# Designing a minibinder against a Nocardioides YCII-related protein

The starting design is a helical minibinder of 75 residues that lays its second and third helices against a YCII-related domain-containing protein from Nocardioides.

Target sequence: MNFLLLLGGPDHHDRWDALSKDERDQAHADFIAFEKALVERGTRLAGDAVGRPETARTIHTDGTVTEGPFAESVEQLGGFILIDVPTIDDATELADLLPKRFATEIRPCLEVKLS

Starting design: SEELIEARRELYEYGIEMLEENGASKKLIEAAKEFAAIAPTHPRSQVEALASIFLFEAETDEQRREIRKRLRAAL

Predicted complex (target, then binder):
């Protein structure tokens, strides 16, 4: 089953930029530990870090275009990882290895076209 | 292929040596080494994930250029 992991939190990019070298090194070690554990349970399909919210553009349902994300929120998206693992419990256990400084949302994909 | 597996090893070797030269923490270096030991047959996206961390830790344009060059060969 495919799961979308959304990583972020309040003031995400500012908090990331403020990390000490040791804190950043620890976060990167946690990402590697996640990737290593994922190999044993499934597959990483995609992932990337995303830019600051002000770099976004939103096309609204009425066709208007604004700068910024479609929802203003204290929780800012910092990155995503798309994974293929057997169950949501597998996805949750793997996501628990990610750096504790991130909030991680685990969203099942509908997989509407799978052939 | 044997060429792809070797290119991945060369990417990991360069990236880990760069982490050491840049003074990365022992925990990060050890994590990278452990992953690289199982890595040559990893799916492409996991090679890209490790390379992304190398690019985040790069301190010079030469280091970034060398990582990107090796990544192209490793994919």
């Amino acid at each position: 089953m495919n799961f979308l992991l959304l990583l972020g939190g309040p003031d995400h990019h500012d908090r990331w930029d403020a990390l000490s070298k040791d804190e950043r090194d620890q976060a990167h070690a946690d990402f590697i530990a996640f990737e290593k554990a994922l190999v044993e349970r499934g597959t990483r399909l995609a992932g990337d870090a995303v830019g600051r919210p002000e770099t976004a553009r939103t096309i609204h349902t009425d066709g208007t275009v604004t700068e910024g994300p479609f929802a203003e929120s204290v929780e800012q998206l910092g990155g995503f990882i798309l994974i293929d693992v057997p169950t949501i419990d597998d996805a949750t256990e793997l996501a628990d290895l990610l750096p504790k400084r991130f909030a991680t949302e685990i969203r099942p994909c509908l997989e509407v076209k799978l052939s | 292929s044997e060429e792809l597996i070797e290119a991945r090893r060369e990417l990991y070797e360069y990236g880990i040596e760069m982490l050491e030269e840049n003074g990365a923490s022992k925990k990060l270096i050890e994590a990278a080494k452990e992953f690289a030991a199982i890595a040559p047959t990893h799916p492409r996206s996991q090679v890209e994930a490790l390379a992304s961390i190398f690019l985040f830790e790069a301190e010079t344009d030469e280091q970034r250029r060398e990582i990107r060059k090796r990544l192209r060969a490793a994919l």

Binder L28, A31, F35, L50 and I53 line a target helix, around target H28 and I32. At one end, binder S25 and E57 sit near target D25; at the other, binder S45 hydrogen-bonds to a strand at target R44. All structures and outcomes here are computed, with no binding measurements to back them. Below, residues belong to the binder unless marked as the target's.

1. What happens with L28→V, F35→L and A49→L together? L28 rests on target D25 and H28, F35 on target I32, E35 and K36, and A49 on target E35 and R44. The variant comes out far behind in the prediction, with no reliable placement on the target. Reshaping so much of the contact face may spoil the fit, but no single edit can be blamed.

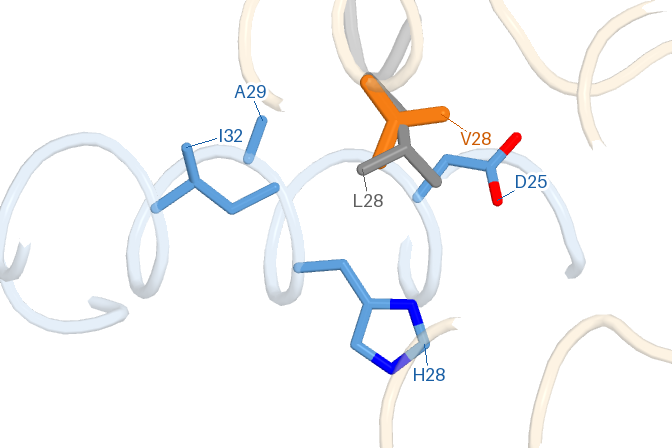
L28→V near target D25, H28, A29 and I32, with the old side chain gray, the new one orange and target residues blue. Only one of the repeated predictions is pictured each time, with dashes for its possible hydrogen bonds; the text follows the consensus of the predictions, so the two can differ.

2. How do E34→K, I38→V and E59→F fare? E34 forms a salt bridge with target K36, which I38 grazes, while E59 brushes target K21. The combination is expected to hurt. K34 and V38 both lie against target K36, and F59 finds no lasting contact. Replacing an attractive charge pair with neighbouring lysines is a plausible cost.

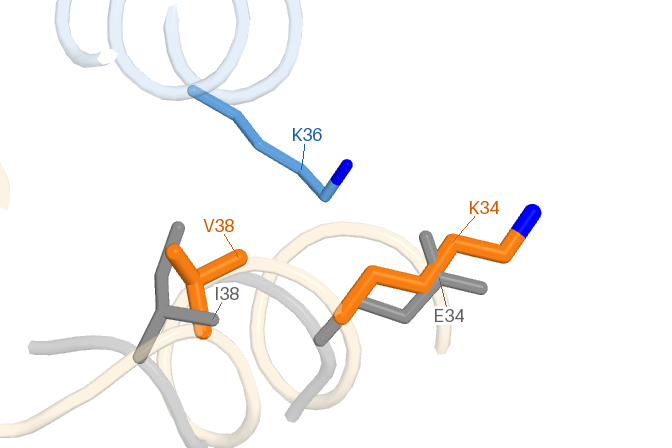
E34→K and I38→V beside target K36.

3. What if E34→W is paired with I53→V? E34 holds the salt bridge to target K36, and I53, in the third helix, lies against target H28 and I32. The prediction puts this variant far behind and gives it no dependable bound arrangement. The lost charge, the bulky tryptophan or valine's shorter reach could each contribute.

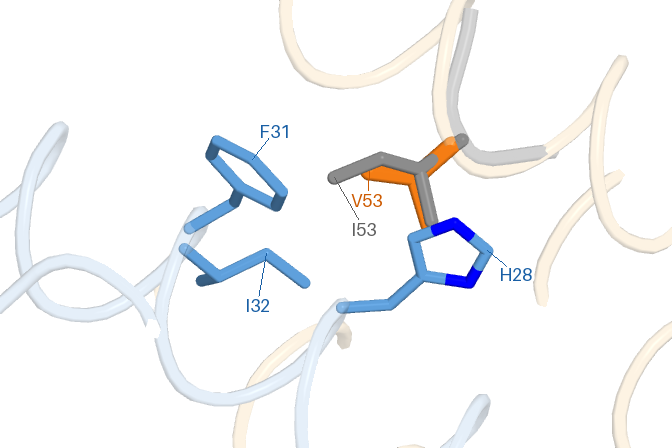
I53→V beside target H28, F31 and I32.

4. Do F35→Q, A49→S and I53→V help or hurt? Between them, the old residues cover target H28, I32, E35, K36 and R44. The edits are expected to hurt badly, and the binder's position becomes uncertain. Making the middle of the interface more polar while shortening I53 probably leaves too little nonpolar cover for target I32.

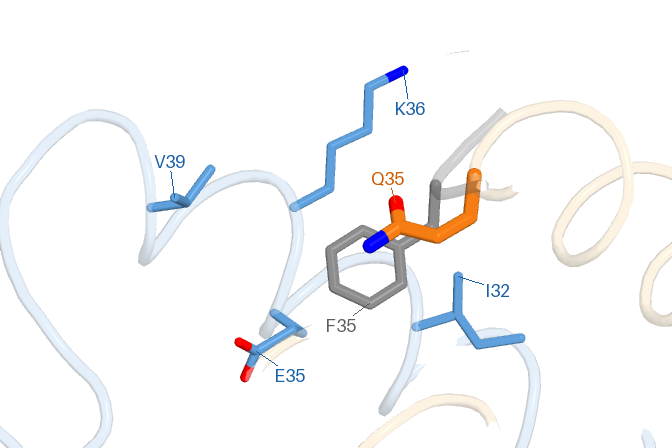
F35→Q among target I32, E35, K36 and V39.

5. Where do N22→Y, A24→V and L28→K leave the design? N22 and A24 skim target K21, A24 also skims target D25, and L28 sits against target D25 and H28. The result falls far behind in the prediction, without a trustworthy complex. Lysine might pair with the target's aspartate, but burying its charge could be costly, and the other edits cloud the cause.

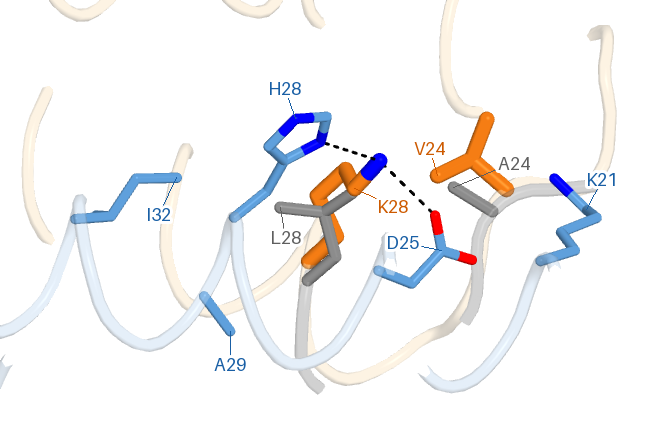
L28→K and A24→V near target K21, D25, H28, A29 and I32.

6. What comes of F35→L with I53→L? Both old residues touch target I32, with F35 extending to target E35 and K36 and I53 to target H28. This pair comes out behind in the prediction. L53 keeps the same partners, but L35 leaves target E35. Q46 also loses its hydrogen bond to that residue's backbone, L50 leaves target I32, and E57 loses its salt bridge to target K21. Such scattered losses suggest a shift in seating, even though F56 now reaches target A49.

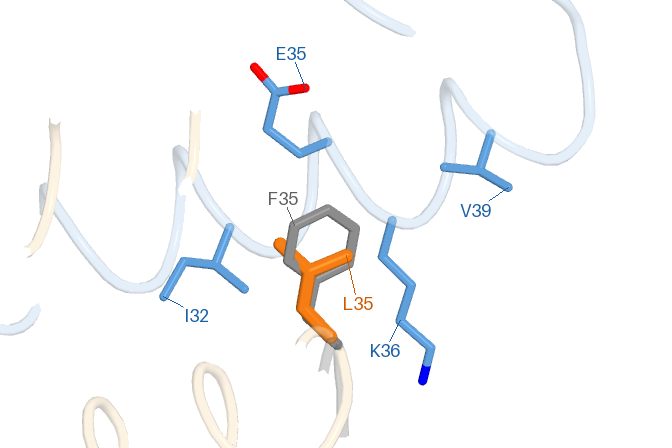
F35→L among target I32, E35, K36 and V39.

7. How does a variant with N22→L, A24→V and I38→M compare? The old residues make only glancing contact, with target K21, D25 or K36. These edits are expected to hurt. M38 settles against target K36, while L22 and V24 stay peripheral. F56 trades target H28 for target A49, and E57 loses its salt bridge to target K21, losses that may outweigh the added packing.

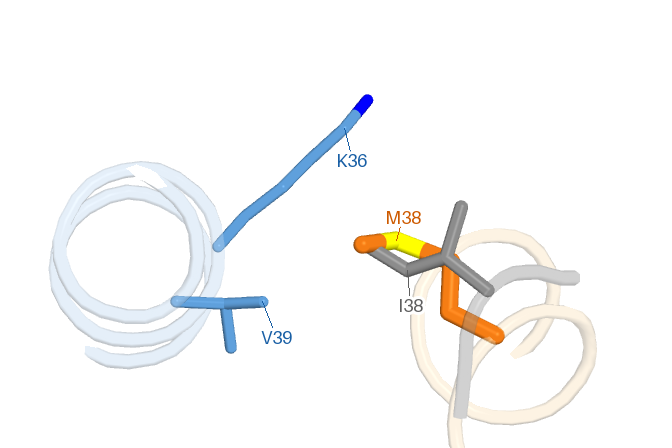
I38→M beside target K36 and V39.

8. What is the effect of S25→R and K27→E? S25, in the loop before the second helix, touches target D25 and makes a backbone hydrogen bond to it, while K27 leans on target Q26. The variant comes out far ahead in the prediction and replaces the starting design as the best design so far. R25 keeps the backbone bond and adds packing and a hydrogen bond with target Q26; E27 only brushes target Q26 and A29. Arginine's reach is a likely benefit, though neither edit is tried alone.

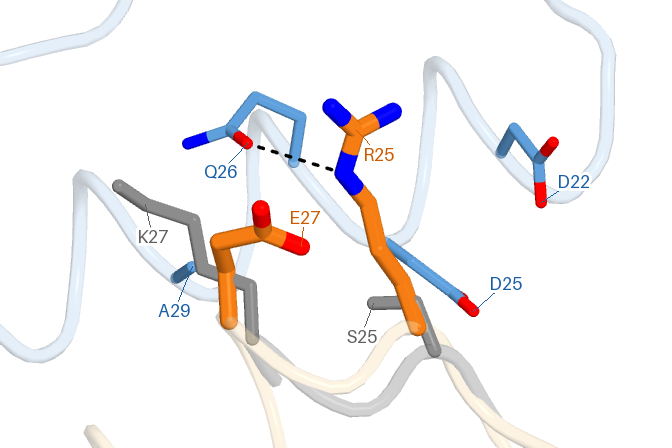
S25→R and K27→E near target D22, D25, Q26 and A29.

9. What does E57→H do by itself? E57 lies against target H28 and hydrogen-bonds to it, but sits near the like charge of target D25. The edit is expected to hurt. H57 keeps the hydrogen bond without the packing. New contacts form elsewhere with target K21, D22 and R24, yet R25 lets go of target Q26 and E59 loses a salt bridge to target K21. Glutamate seems to support the surrounding polar network despite the nearby repulsion.

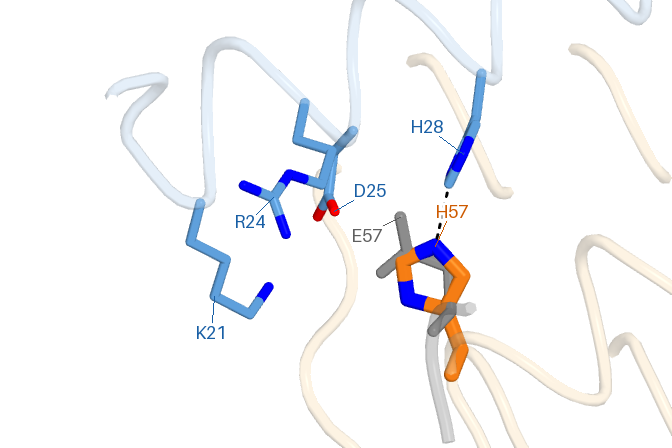
E57→H near target K21, R24, D25 and H28.

10. How does Q46→L turn out? Q46, early in the third helix, hydrogen-bonds to target E35 and touches target R44. The prediction places the variant far behind. L46 nestles against target E35, V39 and R44, but its side chain cannot hydrogen-bond, and E34 slips off target K36. Covering the target's glutamate while removing its polar partner is the likely penalty.

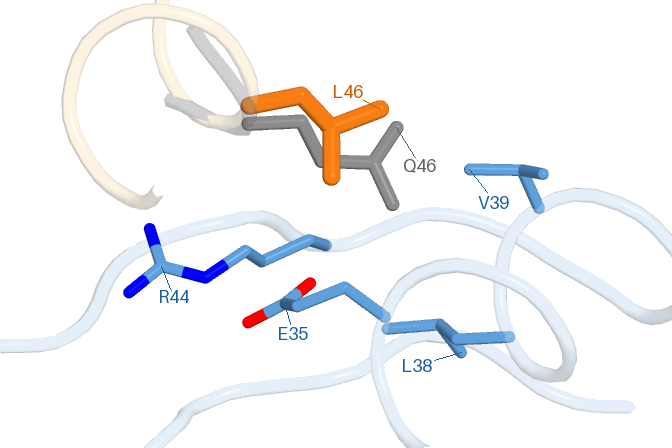
Q46→L among target E35, L38, V39 and R44.

11. What about F35→K, S45→I and Q46→I? F35 covers target I32, E35 and K36, S45 hydrogen-bonds with the strand at target R44, and Q46 bonds to target E35. The set is expected to hurt greatly, and no convincing bound position emerges. It removes hydrogen-bonding side chains and puts a charge beside target I32, either of which could disrupt the fit.

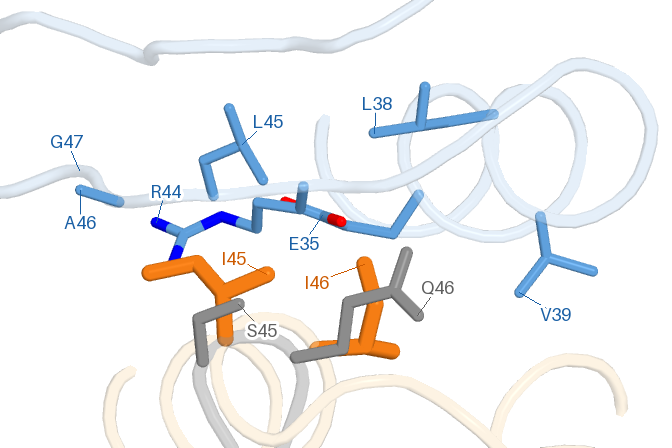
S45→I and Q46→I, with the variant laid onto the earlier design's pose, near target E35, V39, R44 and A46.

12. What follows from S52→R? S52, in the third helix, has no consistent contact with the target. This variant comes out ahead in the prediction and becomes the best design so far. R52 lies against target D48 and forms a salt bridge with it. Reaching this acidic strand residue apparently outweighs approaching the positive charge of target R44.

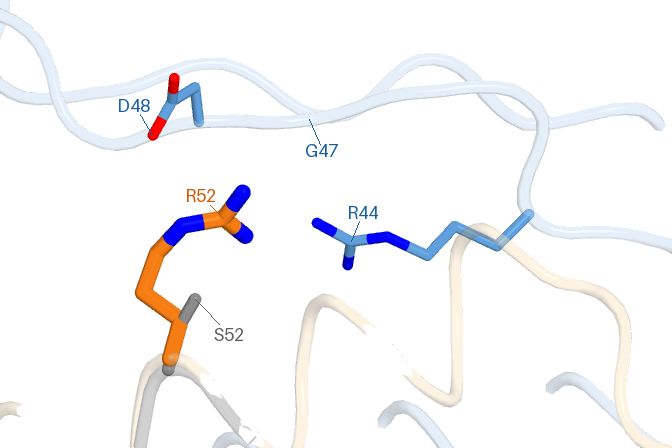
S52→R near target R44, G47 and D48.

13. How do G23→P, R25→F and F35→H work together? G23 grazes target K21, R25 spans target D22, D25 and Q26, and F35 covers target I32, E35 and K36. They land far behind in the prediction. P23 makes no stable contact, F25 touches target K21 and D25 without arginine's hydrogen bonds, and H35 loses target K36. E27 and L28 gain backbone bonds to target D25, but L28 leaves target A29 and I38 leaves target K36 and V39. The loop and second helix may have shifted together.

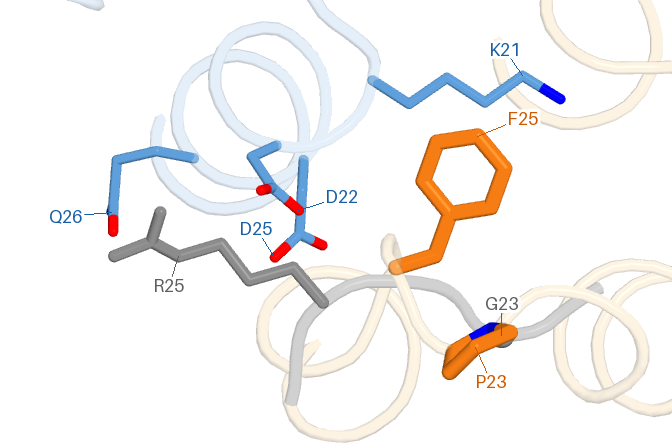
R25→F and G23→P near target K21, D22, D25 and Q26.

14. What results from F35→L, I38→L and P43→N? F35 meets target I32, E35 and K36, I38 meets target K36 and V39, and loop residue P43 rests on target T43. The edits are expected to help, and all three join the best design so far. L35 keeps phenylalanine's partners, L38 touches target K36, and N43 hydrogen-bonds to the backbone of target R44. S45 trades a bond to that backbone for one to the arginine's side chain, and Q46 reaches target V39. Better pairing with the strand may explain the gain. F35→L also appears in variants 1 and 6, so the accompanying edits seem to matter.

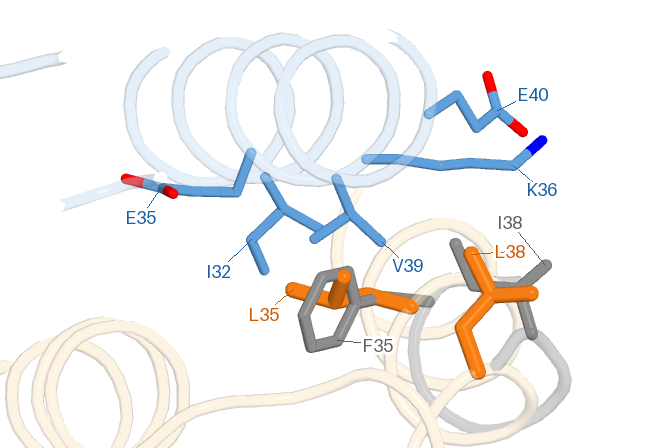
F35→L and I38→L near target I32, E35, K36, V39 and E40.

15. Where do N22→Q, A31→I and R52→Y lead? N22 now makes a backbone hydrogen bond to target K21, A31 fits against target A29 and I32, and R52 bonds to target D48 and the backbone of target G47. The variant comes out far behind in the prediction. I31 adds contact with target A33, but Q22 and Y52 disengage, and salt bridges from R25 to target D22 and E59 to target K21 disappear. Lost charge pairs probably contribute, and the larger residue at 31 may push the helices apart.

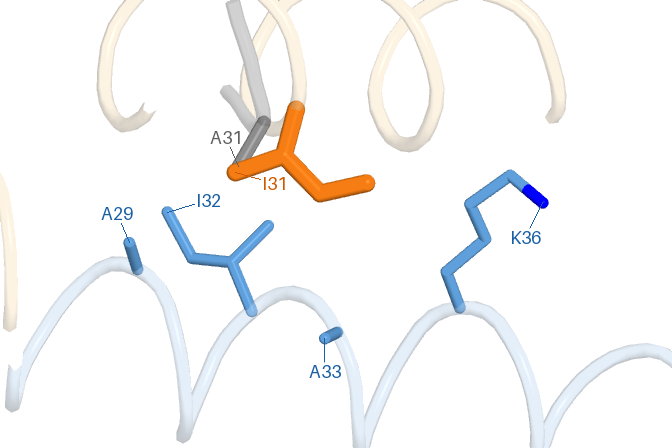
A31→I among target A29, I32, A33 and K36.

16. How does L38→K affect the design? L38, late in the second helix, lies against target K36. The edit is expected to hurt. K38 keeps that contact and gains a salt bridge to target E40, while Q46 leaves target V39. The new charge pair may be worth less than a nonpolar side chain beside the target's lysine.

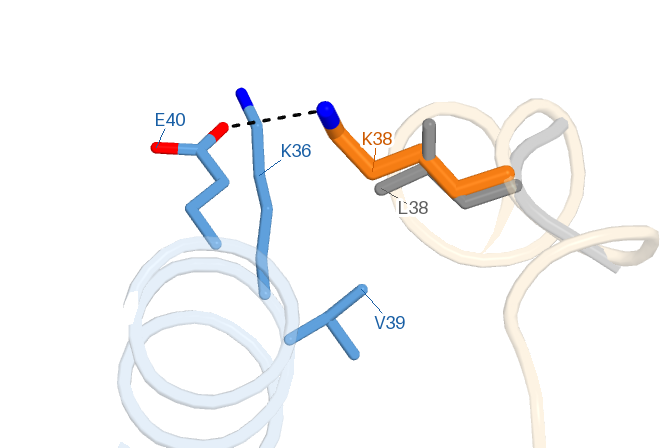
L38→K near target K36, V39 and E40.

17. What do L38→A, N43→D and E57→Q bring? L38 touches target K36, N43 bonds to the backbone of target R44, and E57 bonds to target H28 and forms a salt bridge with target R24. The prediction leaves this variant far behind. A38 falls out of contact, and D43 merely skims target T43 and R44. Q57 hydrogen-bonds to target D25 and H28 but cannot keep the salt bridge. Losses across the interface probably add up.

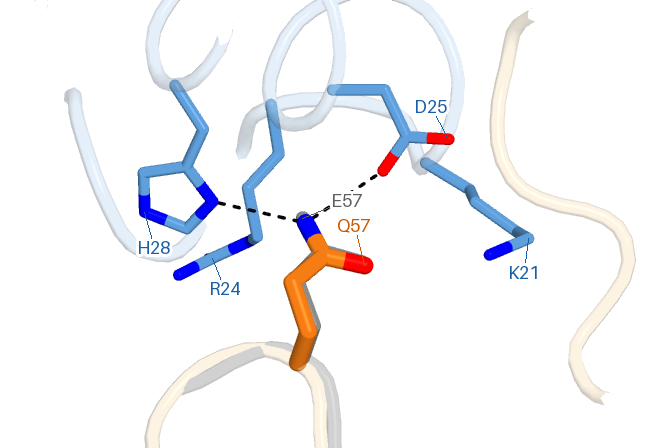
E57→Q near target K21, R24, D25 and H28.

The best design overall is variant 14, which carries S25→R, K27→E, F35→L, I38→L, P43→N and S52→R. It comes out far ahead of the starting design in the prediction, with a confidently modelled interface.

Final design: SEELIEARRELYEYGIEMLEENGARKELIEAAKELAALAPTHNRSQVEALARIFLFEAETDEQRREIRKRLRAAL

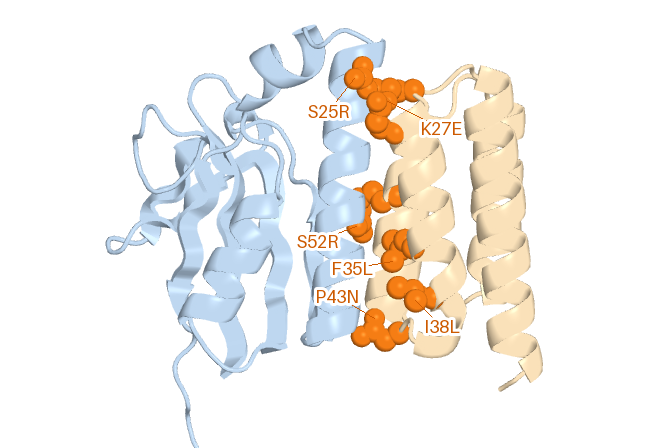
The final complex, with the target pale blue, the binder pale orange and side chains that differ from the start as orange spheres.

The predictions favor a nonpolar centre over target H28, A29 and I32, supplied by L28, A31, L35, L50 and I53, with L38 against target K36. Position 35 accommodates phenylalanine or, in suitable company, leucine. Variants with polar or charged residues at 28 or 35 fall far behind, though each also carries other edits.

Around that centre, the predictions favor well-matched polar side chains: arginine at 25 for target D22 and Q26, glutamate at 57 for target R24 and H28, asparagine at 43 and serine at 45 for the strand at target R44, glutamine at 46 for target E35, and arginine at 52 for target D48. Single edits give the clearest support for L38, Q46, R52 and E57. The changes to avoid are swapping these polar partners for hydrophobic ones and giving up leucine at 38 for lysine, even though it offers a new salt bridge.